# Fitting a helical minibinder to bleomycin resistance protein

This site on bacterial bleomycin resistance protein poses a problem of mixed chemistry. Its strands and loops place nonpolar side chains close to both acidic and basic ones. A binder must cover the greasy surface while accommodating the charges, and a group that attracts one neighbor may repel the next.

Target sequence: MRLQGTAIPTLPSRSLPQTLAFYQRLGFGGELRGGDTYAVVQRDGVEFHFFFHPELRPGESSAGFYLRVEDVDGVYQDFAVARLPQQGIPRMDALEDKPWGMREFAVVDPDGNLLRIGQRSPGAAR

Starting minibinder, 78 residues: MTEAQRIVSSAAKRVVREAASADTDDVERLRSLLRRARFLLSAAREVLPSTNRSADRLEVFFDLRELIAYLEEELARN

Structure prediction before any mutation:
């Protein structure tokens, strides 16, 4: 028996409509649920959720997740169309090779949630 | 983010970037990078204390710890 399944992150949001609008800029579809206390976003089999947390302070949240993709350069170019700032909250960091064998970039959404998106480098043993 | 936090975050990104381009046979450069990474981790603990629960802290601490582990492993091979 192998553990098989999909993990779905759940993250805080100060405003679910604003969160949905942000991720729509990155090509995600989404909808509100639970009497507008919960939101679901999805794109191409990637799915994650948000719960309403109106008292959240974005600079004090470290919620997030790592998304491993098969083509990080393609994802980076696609997300770059949104023209997010390179500093602050929200932002999109530059795509870089890391010495530990990942090629990755980060997105920080308006609520300070950290999304790291990466691909194992072709020459990395690890 | 305060000025001190910005300085440490920028320095962490720079040392990671420098390590990514370093020749793994250049033992003295790897040792220098390791000393800098360890110093920056210590500085980060002062300006981004555990009560700061931000994405900035998460990035800085994750990257510096991964870098230190990488450099220690590379130096052990040489």
């Amino acid at each position: 028996m192998r553990l098989q399944g999909t993990a779905i992150p759940t993250l805080p949001s100060r405003s679910l409509p604003q969160t949905l609008a942000f991720y729509q800029r990155l090509g995600f579809g989404g909808e509100l649920r639970g009497g507008d206390t919960y939101a679901v976003v999805q794109r191409d089999g990637v799915e994650f959720h948000f719960f309403f947390h109106p008292e959240l302070r974005p600079g004090e949240s470290s919620a997030g997740f790592y998304l491993r993709v098969e083509d990080v350069d393609g994802v980076y170019q696609d997300f770059a169309v949104a023209r997010l700032p390179q500093q602050g909250i929200p932002r999109m960091d530059a795509l870089e090779d890391k010495p530990w064998g990942m090629r990755e970039f980060a997105v920080v959404d308006p609520d300070g949630n950290l999304l790291r998106i990466g691909q194992r480098s072709p020459g990395a043993a690890r | 983010m305060t000025e001190a936090q910005r300085i440490v975050s920028s320095a962490a990104k720079r040392v990671v970037r420098e390590a990514a381009s370093a020749d793994t046979d250049d033992v003295e450069r790897l040792r220098s990078l390791l000393r800098r990474a360890r110093f920056l981790l210590s500085a980060a603990r002062e300006v981004l204390p555990s009560t700061n629960r931000s994405a900035d802290r998460l990035e800085v601490f994750f990257d510096l710890r991964e870098l230190i582990a990488y450099l220690e492993e590379e130096l052990a091979r040489n």

Every structure and every shift in binding described here was computed, and none was measured. Each design was made from the incumbent, the best sequence up to that point, and compared with it. All changes were in the binder, which initially met the target through helix 1, helix 3 and the loop preceding helix 3.

## 1. S54A, D63P and L67V

With S54A, D63P and L67V together, predicted binding was much weaker. In the incumbent, loop residue S54 lay against target G59, while L67 in helix 3 only grazed the target. Binder D63 formed salt bridges with target K98 and R116 and touched W100. The variant could not be placed reliably. Proline lacks the amide hydrogen that a helix needs and may have distorted helix 3, although its effect was not isolated.

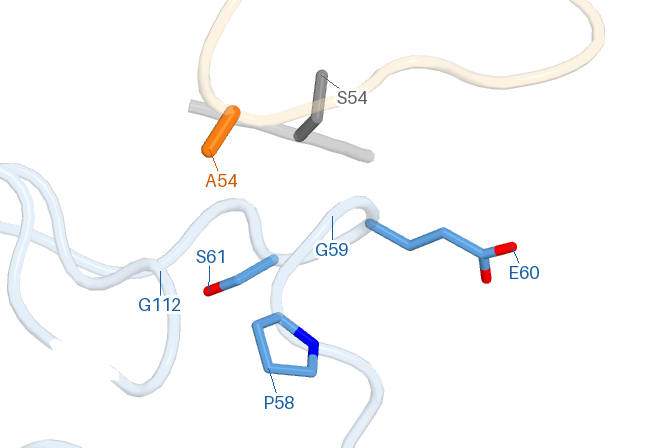
S54A is shown with the old side chain in gray, the new one in orange, and target residues including G59, E60 and S61 in blue. The close-ups each come from a single predicted structure, whose polar contacts are dashed; the description keeps to bonds found in a majority of the models.

## 2. E66K

The charge reversal E66K in helix 3 was predicted to be neutral and was not kept. Either side chain rested on target W100, suggesting that the methylene groups mattered more than the terminal charge. Binder A20 gained contact with target P99, while binder K13 and D63 lost their respective salt bridges to target D93 and K98.

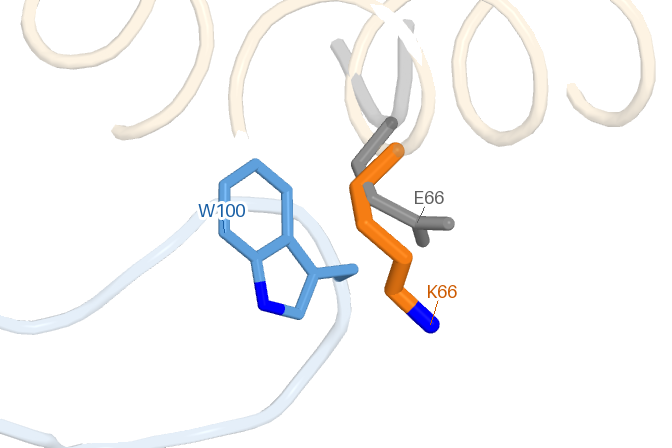
E66K is shown beside target W100.

## 3. D63S

D63S reduced predicted binding. Serine, short and uncharged, lost the aspartate's salt bridges to target K98 and R116 and scarcely reached W100. The bridge from binder E73 to target R126 also disappeared. Aspartate probably suited this spot through a combination of charge and fit.

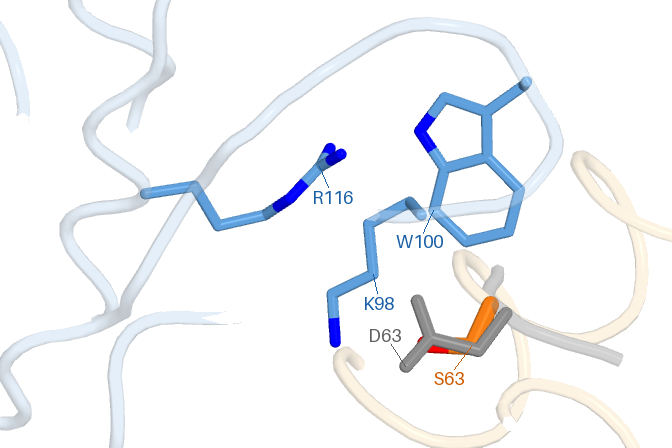
D63S appears with target K98, W100 and R116.

## 4. A69G

Predicted binding was essentially unchanged by A69G, and the incumbent stayed. Neither residue at this helix 3 position made lasting contact with the target. Glycine generally destabilizes helices, but no such cost was evident here.

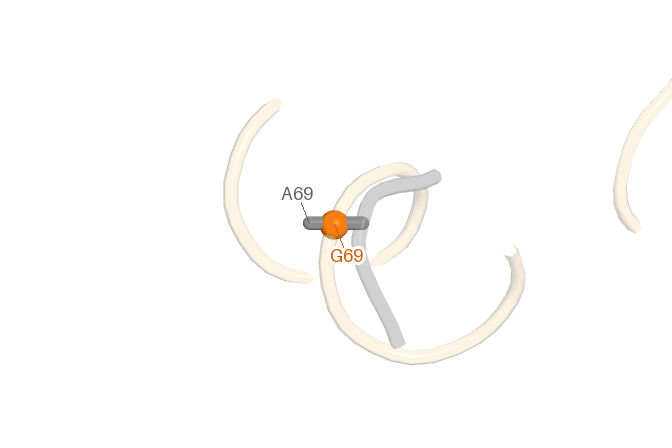
A69G is shown with no target residue near enough to draw.

## 5. R53Y, F62N and E66Y

The predicted effect of R53Y, F62N and E66Y was negative. The backbone of binder R53 had hydrogen-bonded to that of target S61 and S62. In helix 3, F62 had leaned on target W100 and R116, and binder E66 also touched that tryptophan. No dependable arrangement emerged for the variant. Replacing an aromatic ring with a small polar amide may have cost packing, but the other changes could also have contributed.

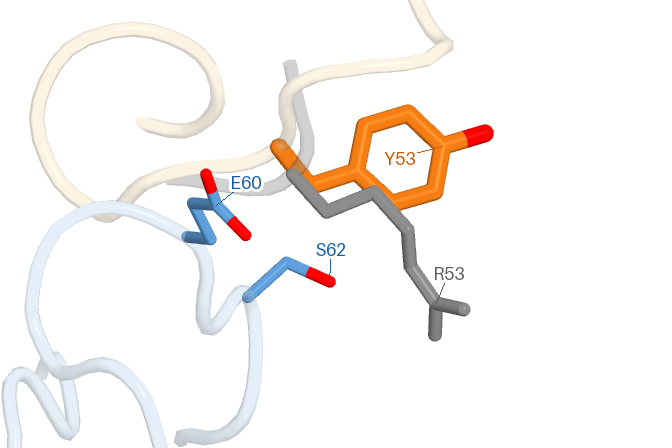
R53Y is drawn with target E60 and S62.

## 6. A20F, D56N and E59P

Combining A20F, D56N and E59P weakened predicted binding. A20 in helix 1 had only brushed target D97 and P99, whereas D56 and E59 in helix 3 both paired with target R91. The new complex was too uncertain for its contacts to be read. Loss of the acids, a proline within the helix and added bulk at position 20 were all possible causes.

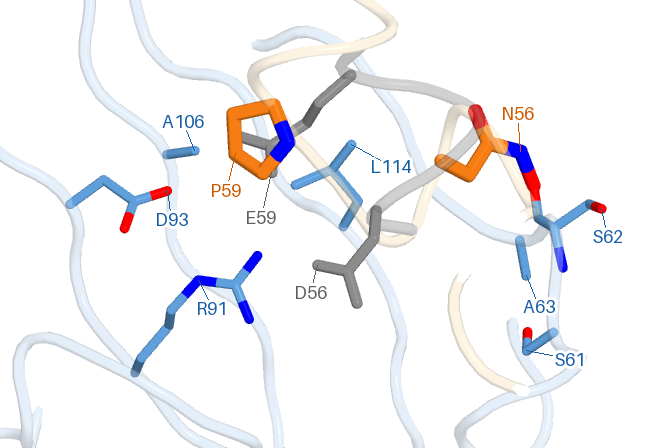
E59P and D56N are shown with target residues including R91, D93 and L114.

## 7. E73R

E73R left predicted binding about the same and was not adopted. The glutamate, late in helix 3, had formed a salt bridge with target R126, and arginine found no steady partner. Binder S54 also lost contact with target G59. The bridge apparently contributed little, as is common for ion pairs exposed to water.

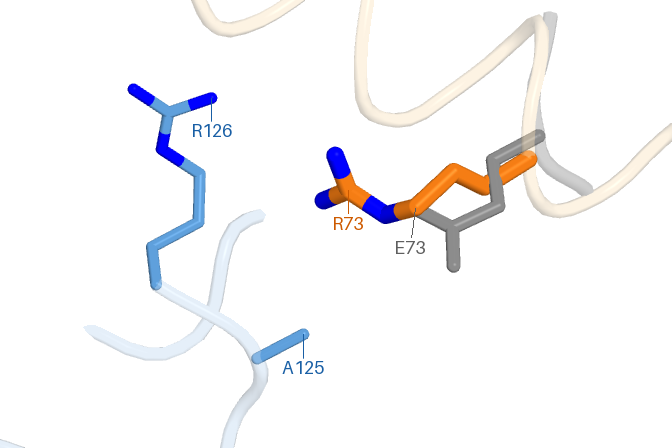
E73R appears near target A125 and R126.

## 8. D63F

D63F was predicted to be deleterious, and the binder's position on the target became uncertain. Phenylalanine might seem a natural partner for target W100, but it could not replace the aspartate's pairing with target K98 and R116. Since both a small polar residue and a large nonpolar one had fared worse, the position seemed to prefer a compact acid.

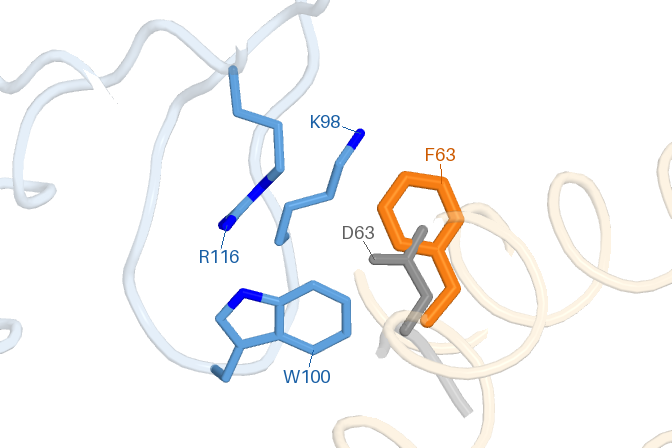
D63F is shown among target K98, W100 and R116.

## 9. A20L, F62Y and E66K

With A20L, F62Y and E66K, predicted binding was stronger, and this design became the incumbent. Leucine at binder position 20 settled against target D97 and P99, which alanine had hardly reached. Binder Y62 preserved the ring's contacts with target W100 and R116, and binder K66 stayed on W100. Salt bridges from binder K13, D63 and E73 to target D93, K98 and R126, respectively, were lost.

The leucine's longer nonpolar reach offered a plausible explanation, especially as E66K alone had been neutral. However, its contribution could not be separated from that of F62Y or of the combination.

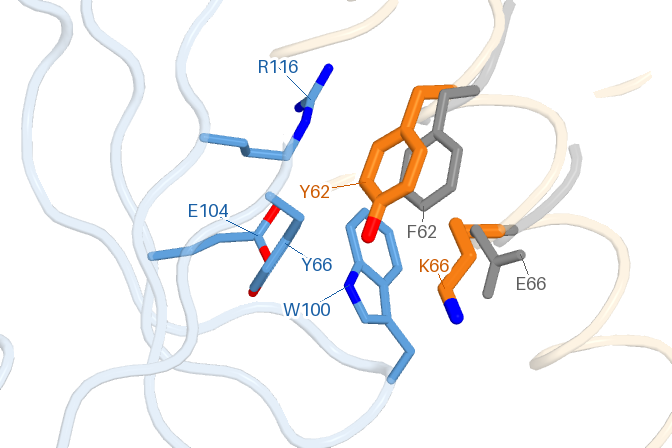
F62Y and E66K are drawn with target Y66, W100, E104 and R116.

## 10. E59Q, D63Y and K66V

E59Q, D63Y and K66V greatly reduced predicted binding relative to the new incumbent. Binder Q59 exchanged a salt bridge for hydrogen bonds to target R91 and D93 while still touching L114. Binder Y63 lay against target K98 and W100, and the valine kept the contact with W100. Binder Y62 even gained hydrogen bonds to target W100, E104 and R116, although binder L20 and L58 lost contact with target P99 and S62, respectively.

These contacts did not readily explain so large a decline. Removal of D63 was a reasonable suspect, given the earlier single changes there.

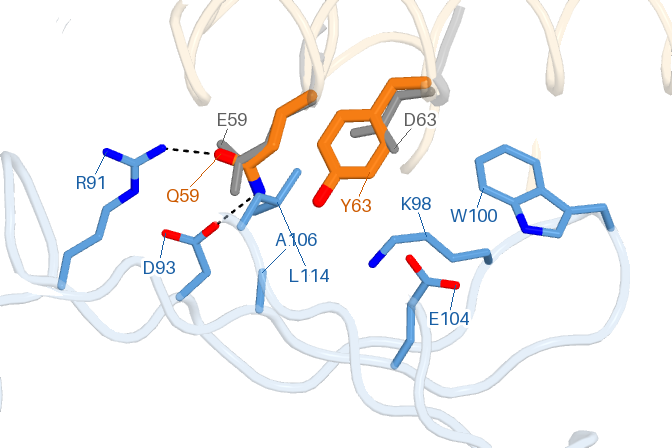
E59Q and D63Y appear with target residues including R91, D93, K98 and W100.

## 11. R53A, Y62F and Y70Q

Predicted binding was weaker after R53A, Y62F and Y70Q. Binder A53 kept the backbone hydrogen bond to target S61 but lost the contacts with target E60 and S62. Binder F62 left target W100 and only skimmed R116, while binder Q70 touched target W100 in place of P99.

Elsewhere, binder L67 replaced L20 against target P99, and binder A19 and T24 reached target R126. This pattern suggested a shifted interface with poorer aromatic packing, though no single change could be blamed.

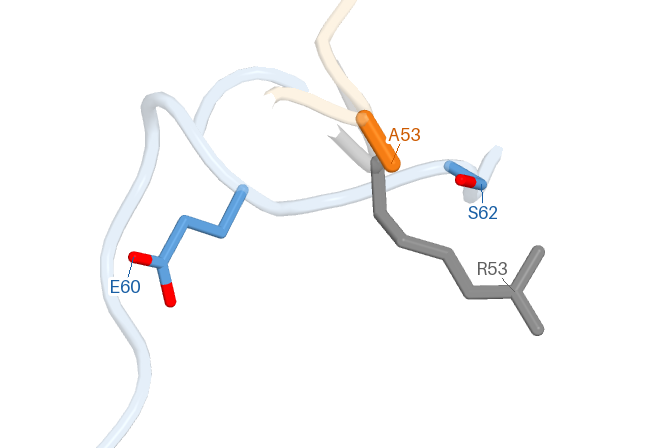
R53A is shown beside target E60 and S62.

## 12. R17L

R17L in helix 1 had a negative predicted effect. Arginine had formed a salt bridge with target E96, whereas leucine made no persistent contact. A long, positively charged side chain probably suited this acidic partner, and unlike the ion pair removed by E73R, this one appeared to matter.

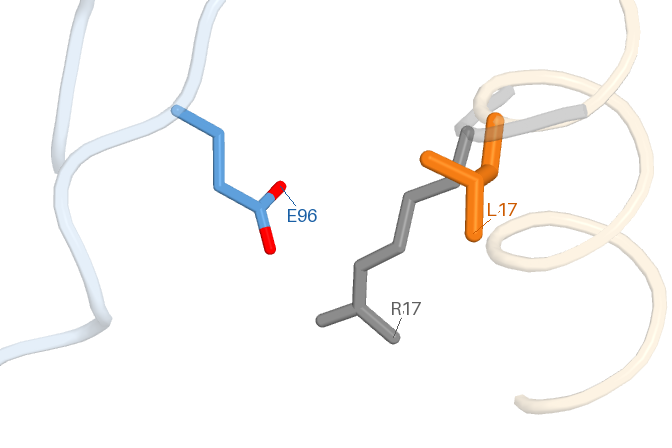
R17L is drawn with target E96.

## 13. E59I

E59I greatly improved predicted binding and was carried forward into a new incumbent. The glutamate in helix 3 had occupied a conflicted position, paired with target R91 but also close to the negative D93 and resting on the nonpolar L114. Isoleucine kept only the contact with L114.

The likely gain came from relieving repulsion and placing hydrocarbon against hydrocarbon, with no need to strip water from a charge. It came despite the loss of the salt bridge, the backbone bond from binder R53 to target S61, and the contact between binder Y62 and target W100. Glutamine had also removed this charge in design 10, but it remained polar and arrived with other changes.

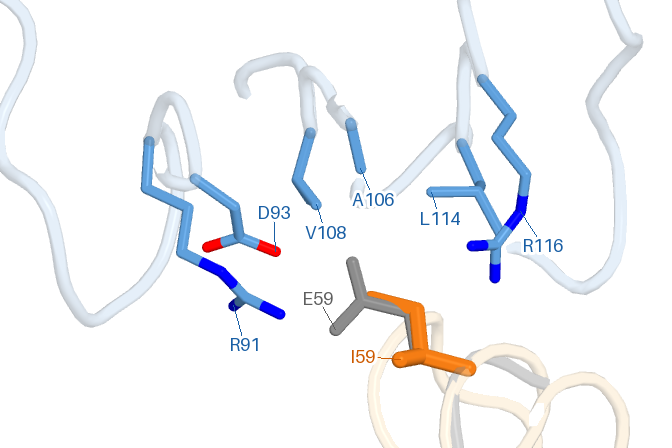
E59I is shown with target R91, D93, A106, V108, L114 and R116.

## 14. T24V, D25K and R53P

The loop changes T24V, D25K and R53P were predicted to be neutral together and were not retained. Binder positions 24 and 25 had no stable target contact before or after. By now R53 only brushed the target loop from G59 to S62, and proline did likewise, so there was probably little to lose.

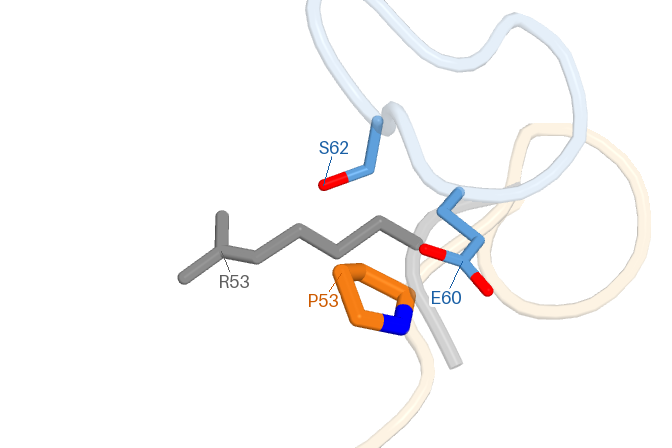
R53P appears beside target E60 and S62.

## 15. E3R, T24V and E74Q

Predicted binding held steady with E3R, T24V and E74Q, leaving the incumbent in place. These positions, in helix 1, a loop and helix 3, did not consistently engage the target in either design. Making the binder more positive outside the interface brought no evident advantage.

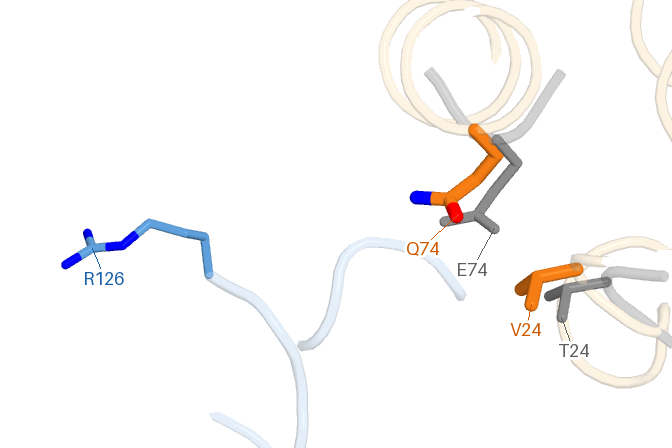
E74Q and T24V are shown with target R126.

## 16. L58S

L58S in helix 3 made little difference to predicted binding and was not kept. Leucine had lain against target S62 and L114, whereas serine made a backbone-mediated hydrogen bond with target R116. Binder R53 and S54 regained their contacts with target S61 and G59, respectively, while binder D63 lost its bridge to target R116. The new contacts may have offset those lost.

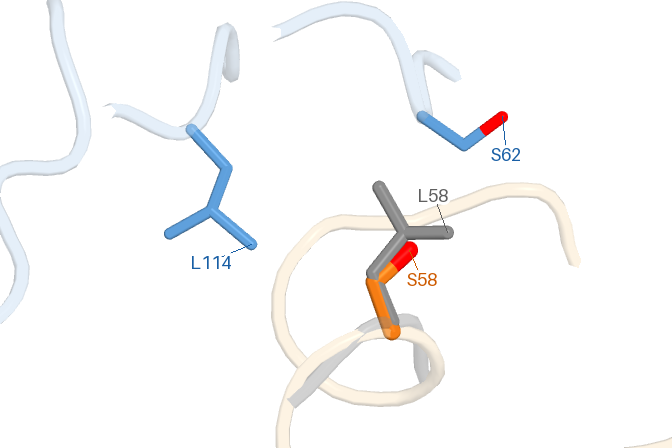
L58S is drawn with target S62 and L114.

## 17. Y70M

Y70M was predicted to be deleterious. The tyrosine in helix 3 had spanned target P99 and W100, but methionine touched only P99. New backbone bonds from binder R53 to target E60 and S61, and contact between binder A55 and target L114, did not make up the difference. A broad, rigid ring probably covered the proline and tryptophan better than a flexible chain could, consistent with the decline when Y70Q was among the changes.

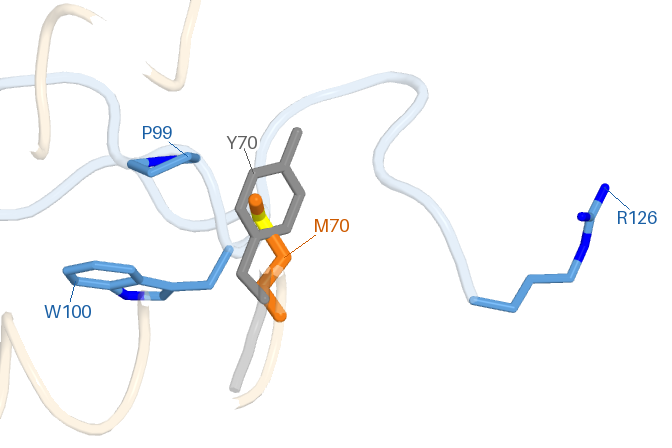
Y70M appears with target P99, W100 and R126.

## 18. T24V

On its own, T24V left predicted binding effectively unchanged, and the incumbent stood. Neither threonine nor the similarly shaped valine made steady contact from this loop, in keeping with the neutral combinations that had included the same change.

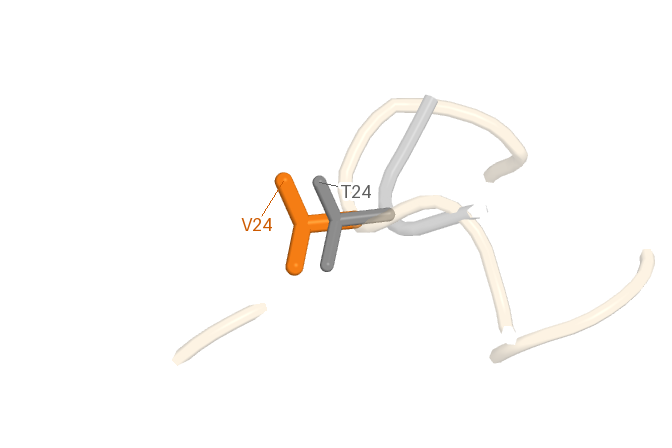
T24V is shown without target residues, none being close enough to draw.

## The resulting binder

Design 13 was the best overall. It carried A20L, E59I, F62Y and E66K, its modelled interface was confident, and its predicted binding was much stronger than that of the starting design.

Final sequence: MTEAQRIVSSAAKRVVREALSADTDDVERLRSLLRRARFLLSAAREVLPSTNRSADRLIVFYDLRKLIAYLEEELARN

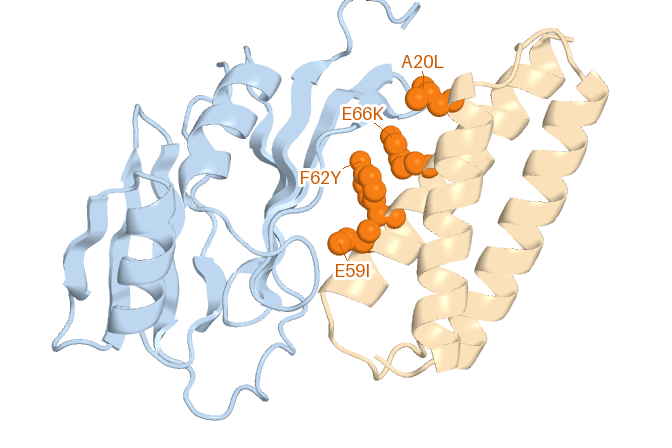
The whole final complex is shown with the target in pale blue, the binder in pale orange, and side chains that differ from the start as orange spheres.

## What this target wants from a binder

The predictions most clearly favored a nonpolar side chain, isoleucine, at binder position 59, against target L114 and in place of an acid near target D93. Around target P99 and W100, they favored an aromatic residue at binder position 70. Leucine at 20 and tyrosine at 62 were favored as part of a group with lysine at 66, a position that accepted either charge. Binder V16, A19 and A55 supplied further packing, and D56 paired with target R91, but none was tested alone.

Charge was favored selectively, with arginine at binder position 17 facing target E96 and aspartate at 63 beside target W100 and R116. Every design that replaced D63 fared worse, yet its individual salt bridges could lapse without a net penalty, so its fit may have mattered as well. Binder positions 58 and 73 tolerated the substitutions tried, and changes outside the interface offered no predicted gain.

The predictions argued against replacing R17 or D63, giving up the ring at 70 and, less certainly, removing the ring at 62 or putting proline into helix 3. Overall, they favored matching each side chain to all of its neighbors over simply accumulating hydrogen bonds and salt bridges.